Editing a minibinder against a PepSY domain-containing protein

The target was a PepSY domain-containing protein from Lentilactobacillus, possibly a single domain of it: MQVKSLLYSLSLTAISMALFVAKKTGDAKKQEELMESLEDRLINKVKPTINDNELTFIGSWFEQKANDGKHVFHFGLDYKDSNSQSLIHEYYADKSGTITDHNVIMN

The starting design was a 74-residue minibinder: MEFRIRNYSLEEVLKKFGVSTAEEAAEKMKEKVIREYGTEKHLISVDLIYDGDGLPLVRAIIIELTEEEVEALQ

Modelled complex:
């Protein structure tokens, strides 16, 4: 509880650096907490912007991967609409947590 | 480091696998995730959590190991 509150006060870059340190020291519990903090930070940033009472939350997903440096985070929120059709909000973000791309995918 | 977190509504997991308890749901999801990624180059954990609204979720954390890390675990 207090650890997660302190992590919310840090920048995403600071959390990513702490994750690197936790990996080097072999602190698996700290690694997991930091990974969850990155995911929670970004999901909680975008989830309130999806303001539709008719959607049913199905799940969310989050990836961190190194690539060309522009899209460090790739994540999304999966819903069903009132017709039971899949609706997915997909996001990309840079290392500072700025949303660079947002797509709505309907199946 | 490359990692993935996947959260699934507990209700949807129960329905998907035809099971009735959170323990069964988490176990079935763990089996599914292990089949998808394998355990040679991945560390996988699956747990029940509650989100900020109290909604129960099955959370899978999938960590991709580097070749150095794989060799260190042998």
């Amino acid at each position: 509880m207090q650890v997660k509150s302190l992590l919310y006060s840090l920048s995403l870059t600071a959390i990513s650096m702490a994750l690197f340190v936790a990996k080097k020291t072999g602190d698996a519990k700290k690694q997991e907490e930091l990974m969850e903090s990155l995911e929670d930070r970004l999901i909680n940033k975008v989830k309130p912007t999806i303001n539709d009472n008719e959607l049913t939350f199905i799940g969310s997903w989050f990836e961190q991967k190194a690539n060309d440096g522009k899209h460090v985070f790739h994540f999304g929120l999966d819903y069903k609409d009132s017709n039971s059709q899949s609706l997915i909000h997909e996001y990309y973000a840079d290392k500072s947590g700025t949303i660079t791309d947002h797509n709505v995918i309907m199946n | 480091m490359e990692f993935r977190i996947r959260n699934y509504s507990l209700e949807e997991v129960l329905k998907k696998f035809g099971v009735s308890t959170a323990e069964e749901a988490a176990e079935k999801m763990k089996e599914k995730v292990i089949r998808e990624y394998g355990t040679e180059k991945h560390l996988i954990s699956v747990d029940l959590i509650y989100d900020g609204d109290g909604l129960p979720l099955v959370r899978a954390i999938i960590i991709e190991l580097t070749e150095e890390e794989v060799e260190a675990l042998q």

All structures and binding effects described here were computed, and none were measured.

The site combined a target strand, running through Phe57 to Gln64, with a helical surface bearing Glu32, Met35, Glu36 and Glu39. The binder's first strand lay alongside the target strand, with backbone hydrogen bonds from binder Phe3, Ile5, Asn7 and Ser9 to target Gln64, Phe62, Ser60 and Ile58, respectively. Each mutant was built on and compared with the best design so far, called the reference.

The first mutant changed binder Ile5 to Gln and Glu12 to Arg. Predicted binding was far weaker, and no reliable pose emerged. In the reference, Ile5 rested against target Met35 and Glu39, while Glu12, in the binder's first helix, formed a salt bridge with target Lys80. Glutamine may have put a polar group in a sheltered spot, and arginine may have repelled the lysine, but their effects could not be separated.

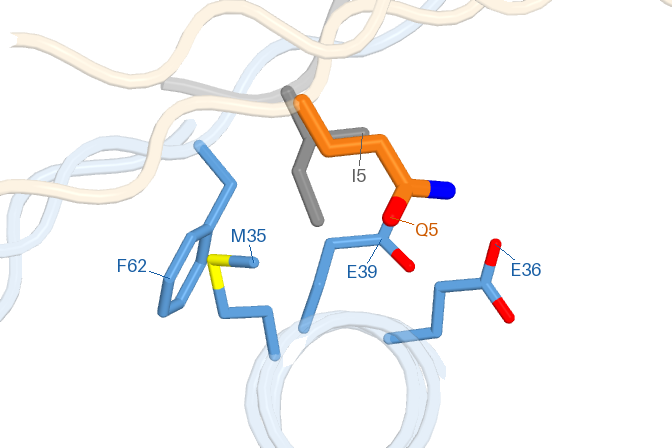
Ile5 to Gln, overlaid on the earlier pose near target Met35, Glu36, Glu39 and Phe62, with the old side chain gray, the new one orange and target residues blue. Each close-up shows one of several predicted models, with close polar atoms joined by dashes; the text goes by what most predictions agree on, which may be fewer bonds.

Next came Phe3 to Trp, Arg4 to Glu and Glu12 to Arg, which also made predicted binding much weaker. The model could not place this binder with confidence. Phe3 had nestled among target Met35, Leu38, Phe62 and Gln64, and Arg4 had lain against target Glu63. A larger ring could have crowded the first site, while both charge reversals risked bringing like charges together.

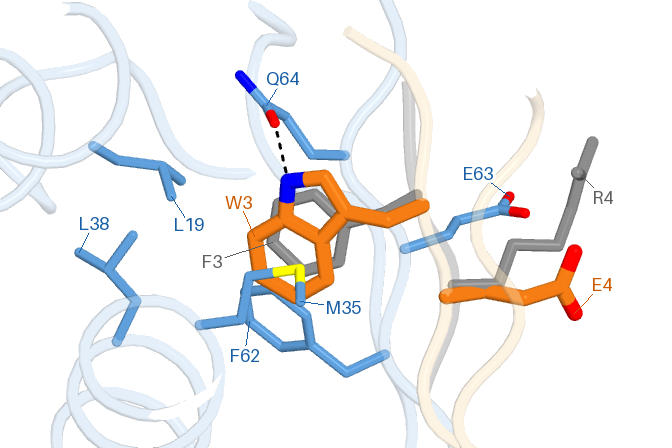
Phe3 to Trp and Arg4 to Glu, with target Leu19, Met35, Leu38, Phe62, Glu63 and Gln64.

Changing Arg4 to Ser on its own strengthened predicted binding. Arginine had touched target Glu63 without forming a salt bridge. Serine instead made a hydrogen bond to the backbone of target Phe62, and binder Met1 came to rest against Glu63. A short polar side chain seemed to suit this place where the strands met. This mutant became the reference.

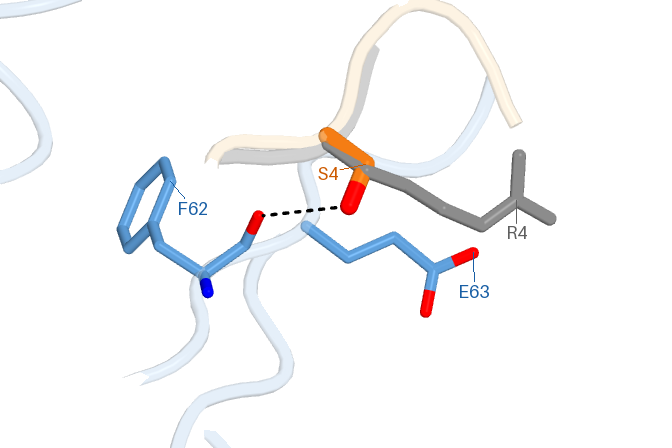
Arg4 to Ser, with target Phe62 and Glu63.

With Phe3 to Tyr, Asn7 to Arg and Leu57 to Pro, predicted binding fell sharply. There was no trustworthy pose to inspect. Tyrosine added a hydroxyl to a ring in largely nonpolar surroundings, and arginine replaced an amide that had hydrogen-bonded to target Glu39 and Ser60. Proline, lacking a backbone NH, could have disrupted the binder's third strand. Any of these might have been responsible.

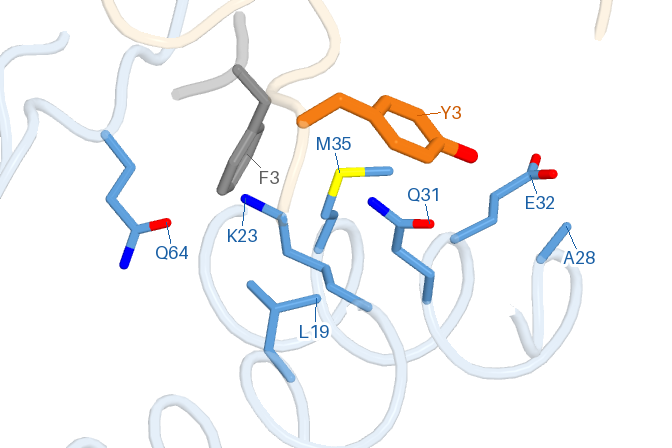
Phe3 to Tyr, overlaid on the earlier pose near target Leu19, Gln31, Glu32, Met35 and Gln64.

Predicted binding was weaker after Glu2 to Gln and Glu12 to Asp. Gln2, in the first strand, kept its backbone bond to target Gln64 but lost the salt bridge to target Lys23. Asp12 still touched target Ile58 but no longer paired with Lys80. Removing one charge and shortening the reach of another plausibly accounted for the decline, despite a new contact between binder Arg6 and target Trp61.

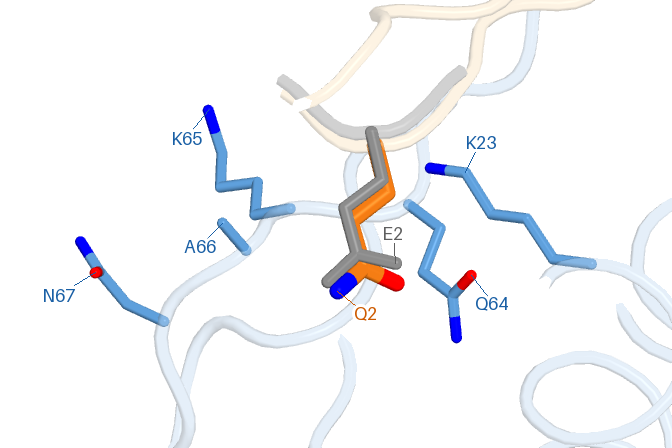
Glu2 to Gln, with target Lys23, Gln64, Lys65, Ala66 and Asn67.

The combination of Glu2 to Ala and Ser9 to Gln left predicted binding about the same. Ala2 gave up the bonds to target Lys23 and Gln64. Gln9, further along the strand, reached target Phe57, lying against it and hydrogen-bonding to its backbone. Gains and losses may have cancelled, and the reference stayed as it was.

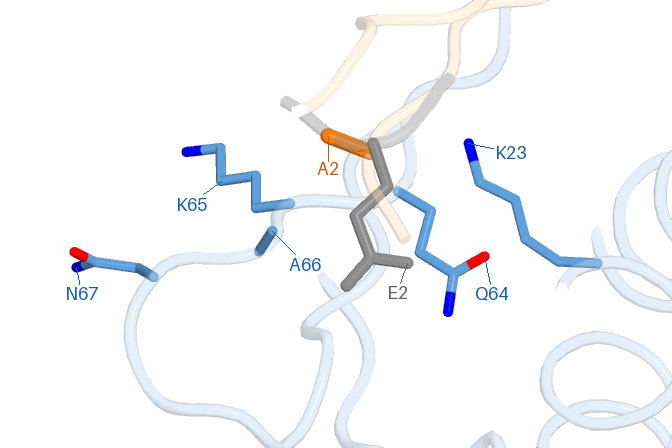
Glu2 to Ala, with target Lys23, Gln64, Lys65, Ala66 and Asn67.

Another mutant combined Phe3 to Ile, Asn7 to Leu and Glu12 to Leu. Its predicted binding was far weaker, with no dependable pose. Isoleucine could not offer the broad face of a ring, and the leucines could reproduce neither the side-chain hydrogen bonds of Asn7 nor the salt bridge of Glu12. Nonpolar contact was apparently a poor substitute, though no one edit could be blamed.

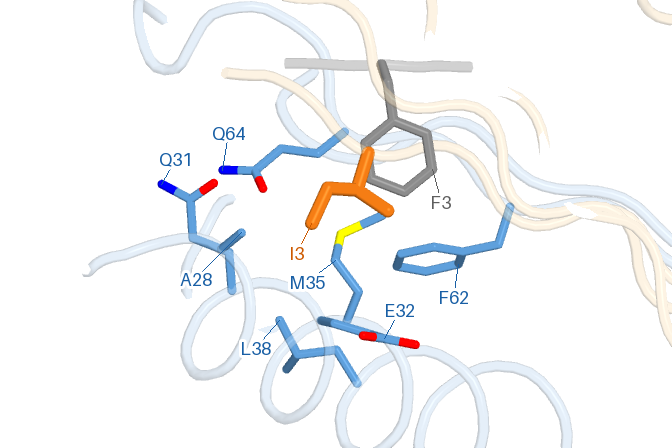
Phe3 to Ile, with target Gln31, Glu32, Met35, Leu38, Phe62 and Gln64.

Arg6 to Tyr, Ser9 to Arg and Asp47 to Ser together gave stronger predicted binding. Arg6, in the first strand, had only grazed the target, whereas Tyr6 lay against target Trp61 and hydrogen-bonded to Glu63. Arg9 kept the backbone bond to target Ile58, leaned on Phe57 and Ile58, and bonded to the Phe57 backbone. In the second strand, Ser47 removed a negative charge near target Glu32. Each edit could have helped, although binder Ser4 lost its hydrogen bond and Glu2 its backbone bond. The new reference carried all three edits.

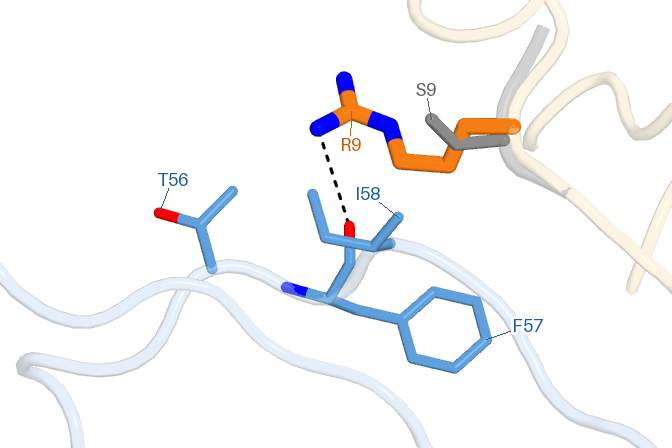
Ser9 to Arg, with target Thr56, Phe57 and Ile58.

Leu57 to Met, in the binder's third strand, made little difference to predicted binding. Methionine made fuller contact with target Phe57 than leucine had, but binder Leu55 lost its own contact with that ring. One nonpolar contact seemed simply to replace another, and the edit was not kept.

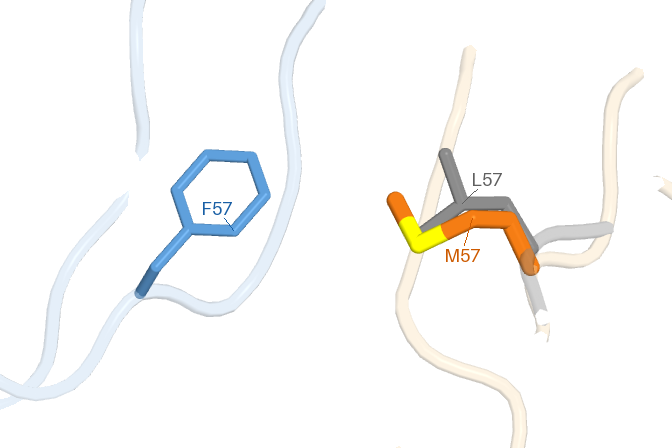
Binder Leu57 to Met, with target Phe57.

Predicted binding was likewise about unchanged by Leu57 to Phe. The new ring met target Phe57, while binder Arg9 and Leu55 stopped resting against it. This again suggested that neighboring side chains competed for the same small surface. Leucine stayed.

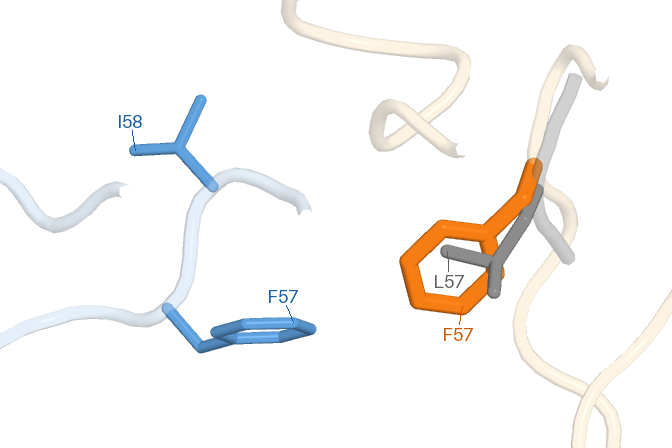
Binder Leu57 to Phe, with target Phe57 and Ile58.

The pairing of Glu2 to Arg and Lys30 to Leu made predicted binding stronger. Glu2 had touched target Lys65 and Ala66, bonding to the Ala66 backbone, whereas Arg2 bonded to the Lys65 backbone. The pose shifted: binder Phe3 gained contact with target Gln31 and Glu32 and a further hydrogen bond to Gln64, while binder Met1 left target Leu19 and Lys23. Position 30, in the second helix, made no lasting target contact with either residue, so any contribution from it was probably indirect. Both edits entered the reference.

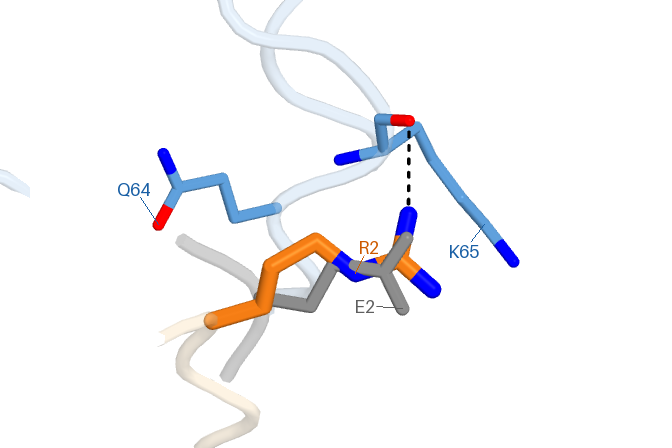
Glu2 to Arg, with target Gln64 and Lys65 and the earlier binder overlaid on the mutant's pose.

For Phe3 to Trp, Arg9 to Phe and Leu43 to Lys, predicted binding came out weaker. In a shifted pose, Trp3 lay among target Leu19, Met35, Leu38 and Phe62, away from Gln31 and Glu32. Phe9 still covered target Phe57 and Ile58 but could not make arginine's hydrogen bond to the Phe57 backbone. Lys43, in the second strand, only brushed target Ala28. Binder Arg2 and Ile5 also lost contacts, so the rings may have cost more than they added.

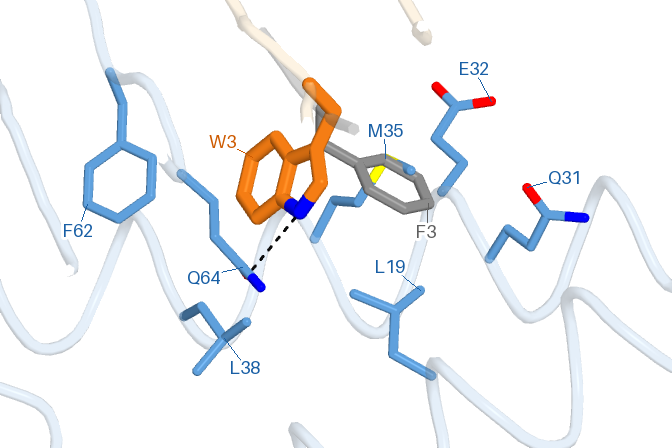
Phe3 to Trp, with target Leu19, Gln31, Glu32, Met35, Leu38, Phe62 and Gln64.

The single edit Ser4 to Ala weakened predicted binding. Both residues only skimmed target Phe62 and Glu63, so their own contacts did not explain the result. The pose moved, however, and binder Arg2, Phe3 and Tyr6 lost interactions with target Lys65, Gln64 and Glu63, respectively. Small size was evidently not enough, and the hydroxyl may have helped to seat the strand.

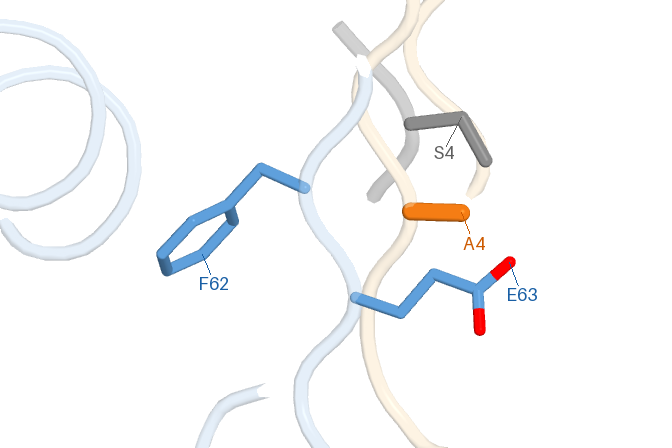
Ser4 to Ala, with target Phe62 and Glu63.

Reverting Leu30 to Lys while changing Leu73 to Ala also led to weaker predicted binding. Leu73, in the binder's third helix, had rested on target Val21, a contact that the shorter alanine did not keep. Position 30 still stayed clear of the target. As the pose shifted, binder Arg2 lost its hydrogen bond and Phe3 left target Gln31 and Glu32. Either leucine might have supported the reference arrangement.

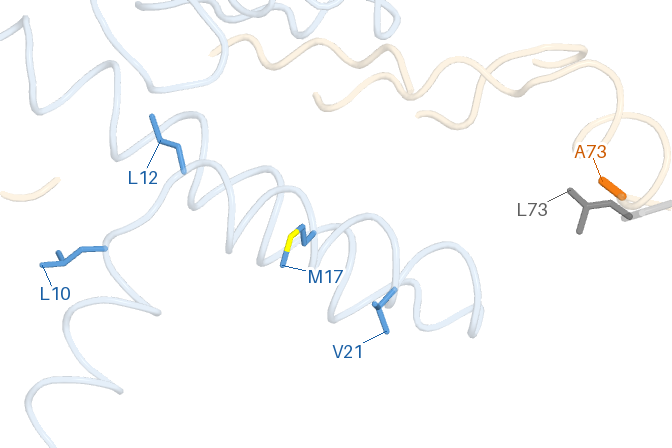
Leu73 to Ala, with target Leu10, Leu12, Met17 and Val21.

Arg9 to Asn had no clear effect on predicted binding. Asparagine reproduced arginine's contacts with target Phe57 and Ile58, including the hydrogen bonds, which suggested that a positive charge was unnecessary here. In the shifted pose, binder Glu12 regained its salt bridge to target Lys80, while Arg2 lost its bond to Lys65. The reference kept arginine.

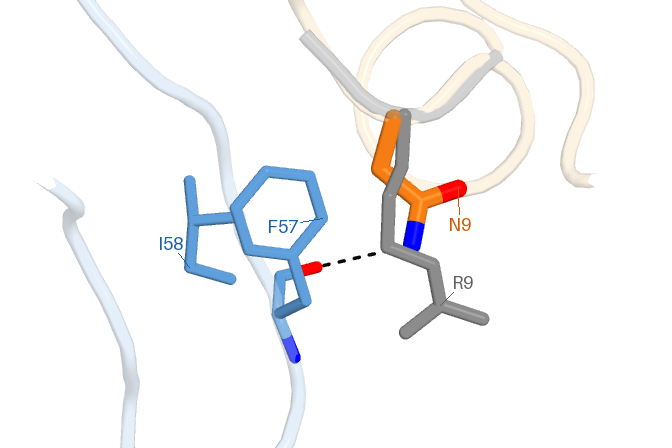
Arg9 to Asn, with target Phe57 and Ile58 and the earlier binder overlaid on the mutant's pose.

Predicted binding weakened with Ser4 to Lys and Arg59 to Lys. Arg59, in the third strand, had formed salt bridges with target Glu36, Glu39 and Asp40, but lysine paired only with Glu36. Its compact amino group was probably less able to span these acids than arginine's broad guanidinium. Lys4 lay against target Glu63, as Arg4 once had, and binder Tyr6 lost its hold on that residue as the pose moved. Either edit could have contributed.

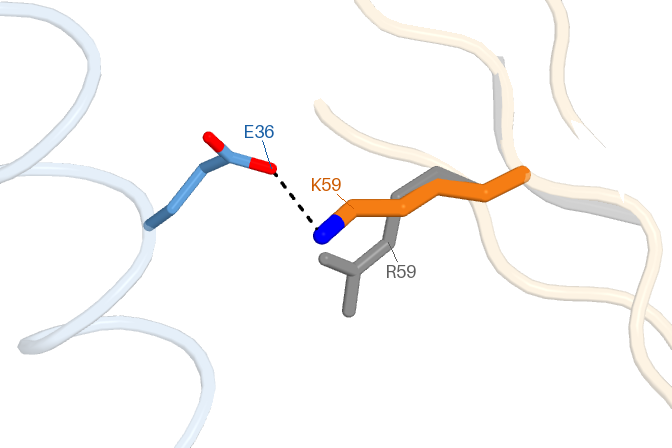
Arg59 to Lys, with target Glu36 and the earlier binder overlaid on the mutant's pose.

The best design overall carried Glu2 to Arg, Arg4 to Ser, Arg6 to Tyr, Ser9 to Arg, Lys30 to Leu and Asp47 to Ser. Its interface was modelled with confidence, and its predicted binding was far stronger than that of the starting design.

Its sequence was: MRFSIYNYRLEEVLKKFGVSTAEEAAEKMLEKVIREYGTEKHLISVSLIYDGDGLPLVRAIIIELTEEEVEALQ

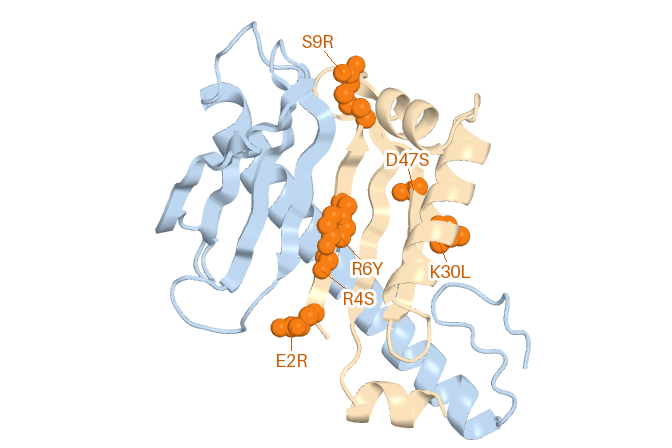
The whole final complex, with the target pale blue, the binder pale orange and side chains that differ from the start as orange spheres.

For this target, the predictions favored a binder strand paired backbone to backbone with target Ile58 through Gln64. Toward the target helix, that strand carried nonpolar Phe3 and Ile5 and the hydrogen-bonding amide of Asn7. The clearest single-edit evidence favored small, polar serine at binder position 4. Edits made in groups pointed, less certainly, to Arg2 near target Lys65, aromatic Tyr6 over target Trp61 and Glu63, and a hydrogen-bond donor at binder position 9, where arginine and asparagine served about equally.

Around the strand, the predictions favored binder Arg59 facing the target's acidic patch, a neutral residue at binder position 47, and leucines at 30 and 73. Extra bulk at binder position 57 brought no gain. Replacing binder Phe3, Ile5, Asn7 or Glu12 was best avoided, since every mutant that did so had weaker predicted binding, although none of those positions was tested alone.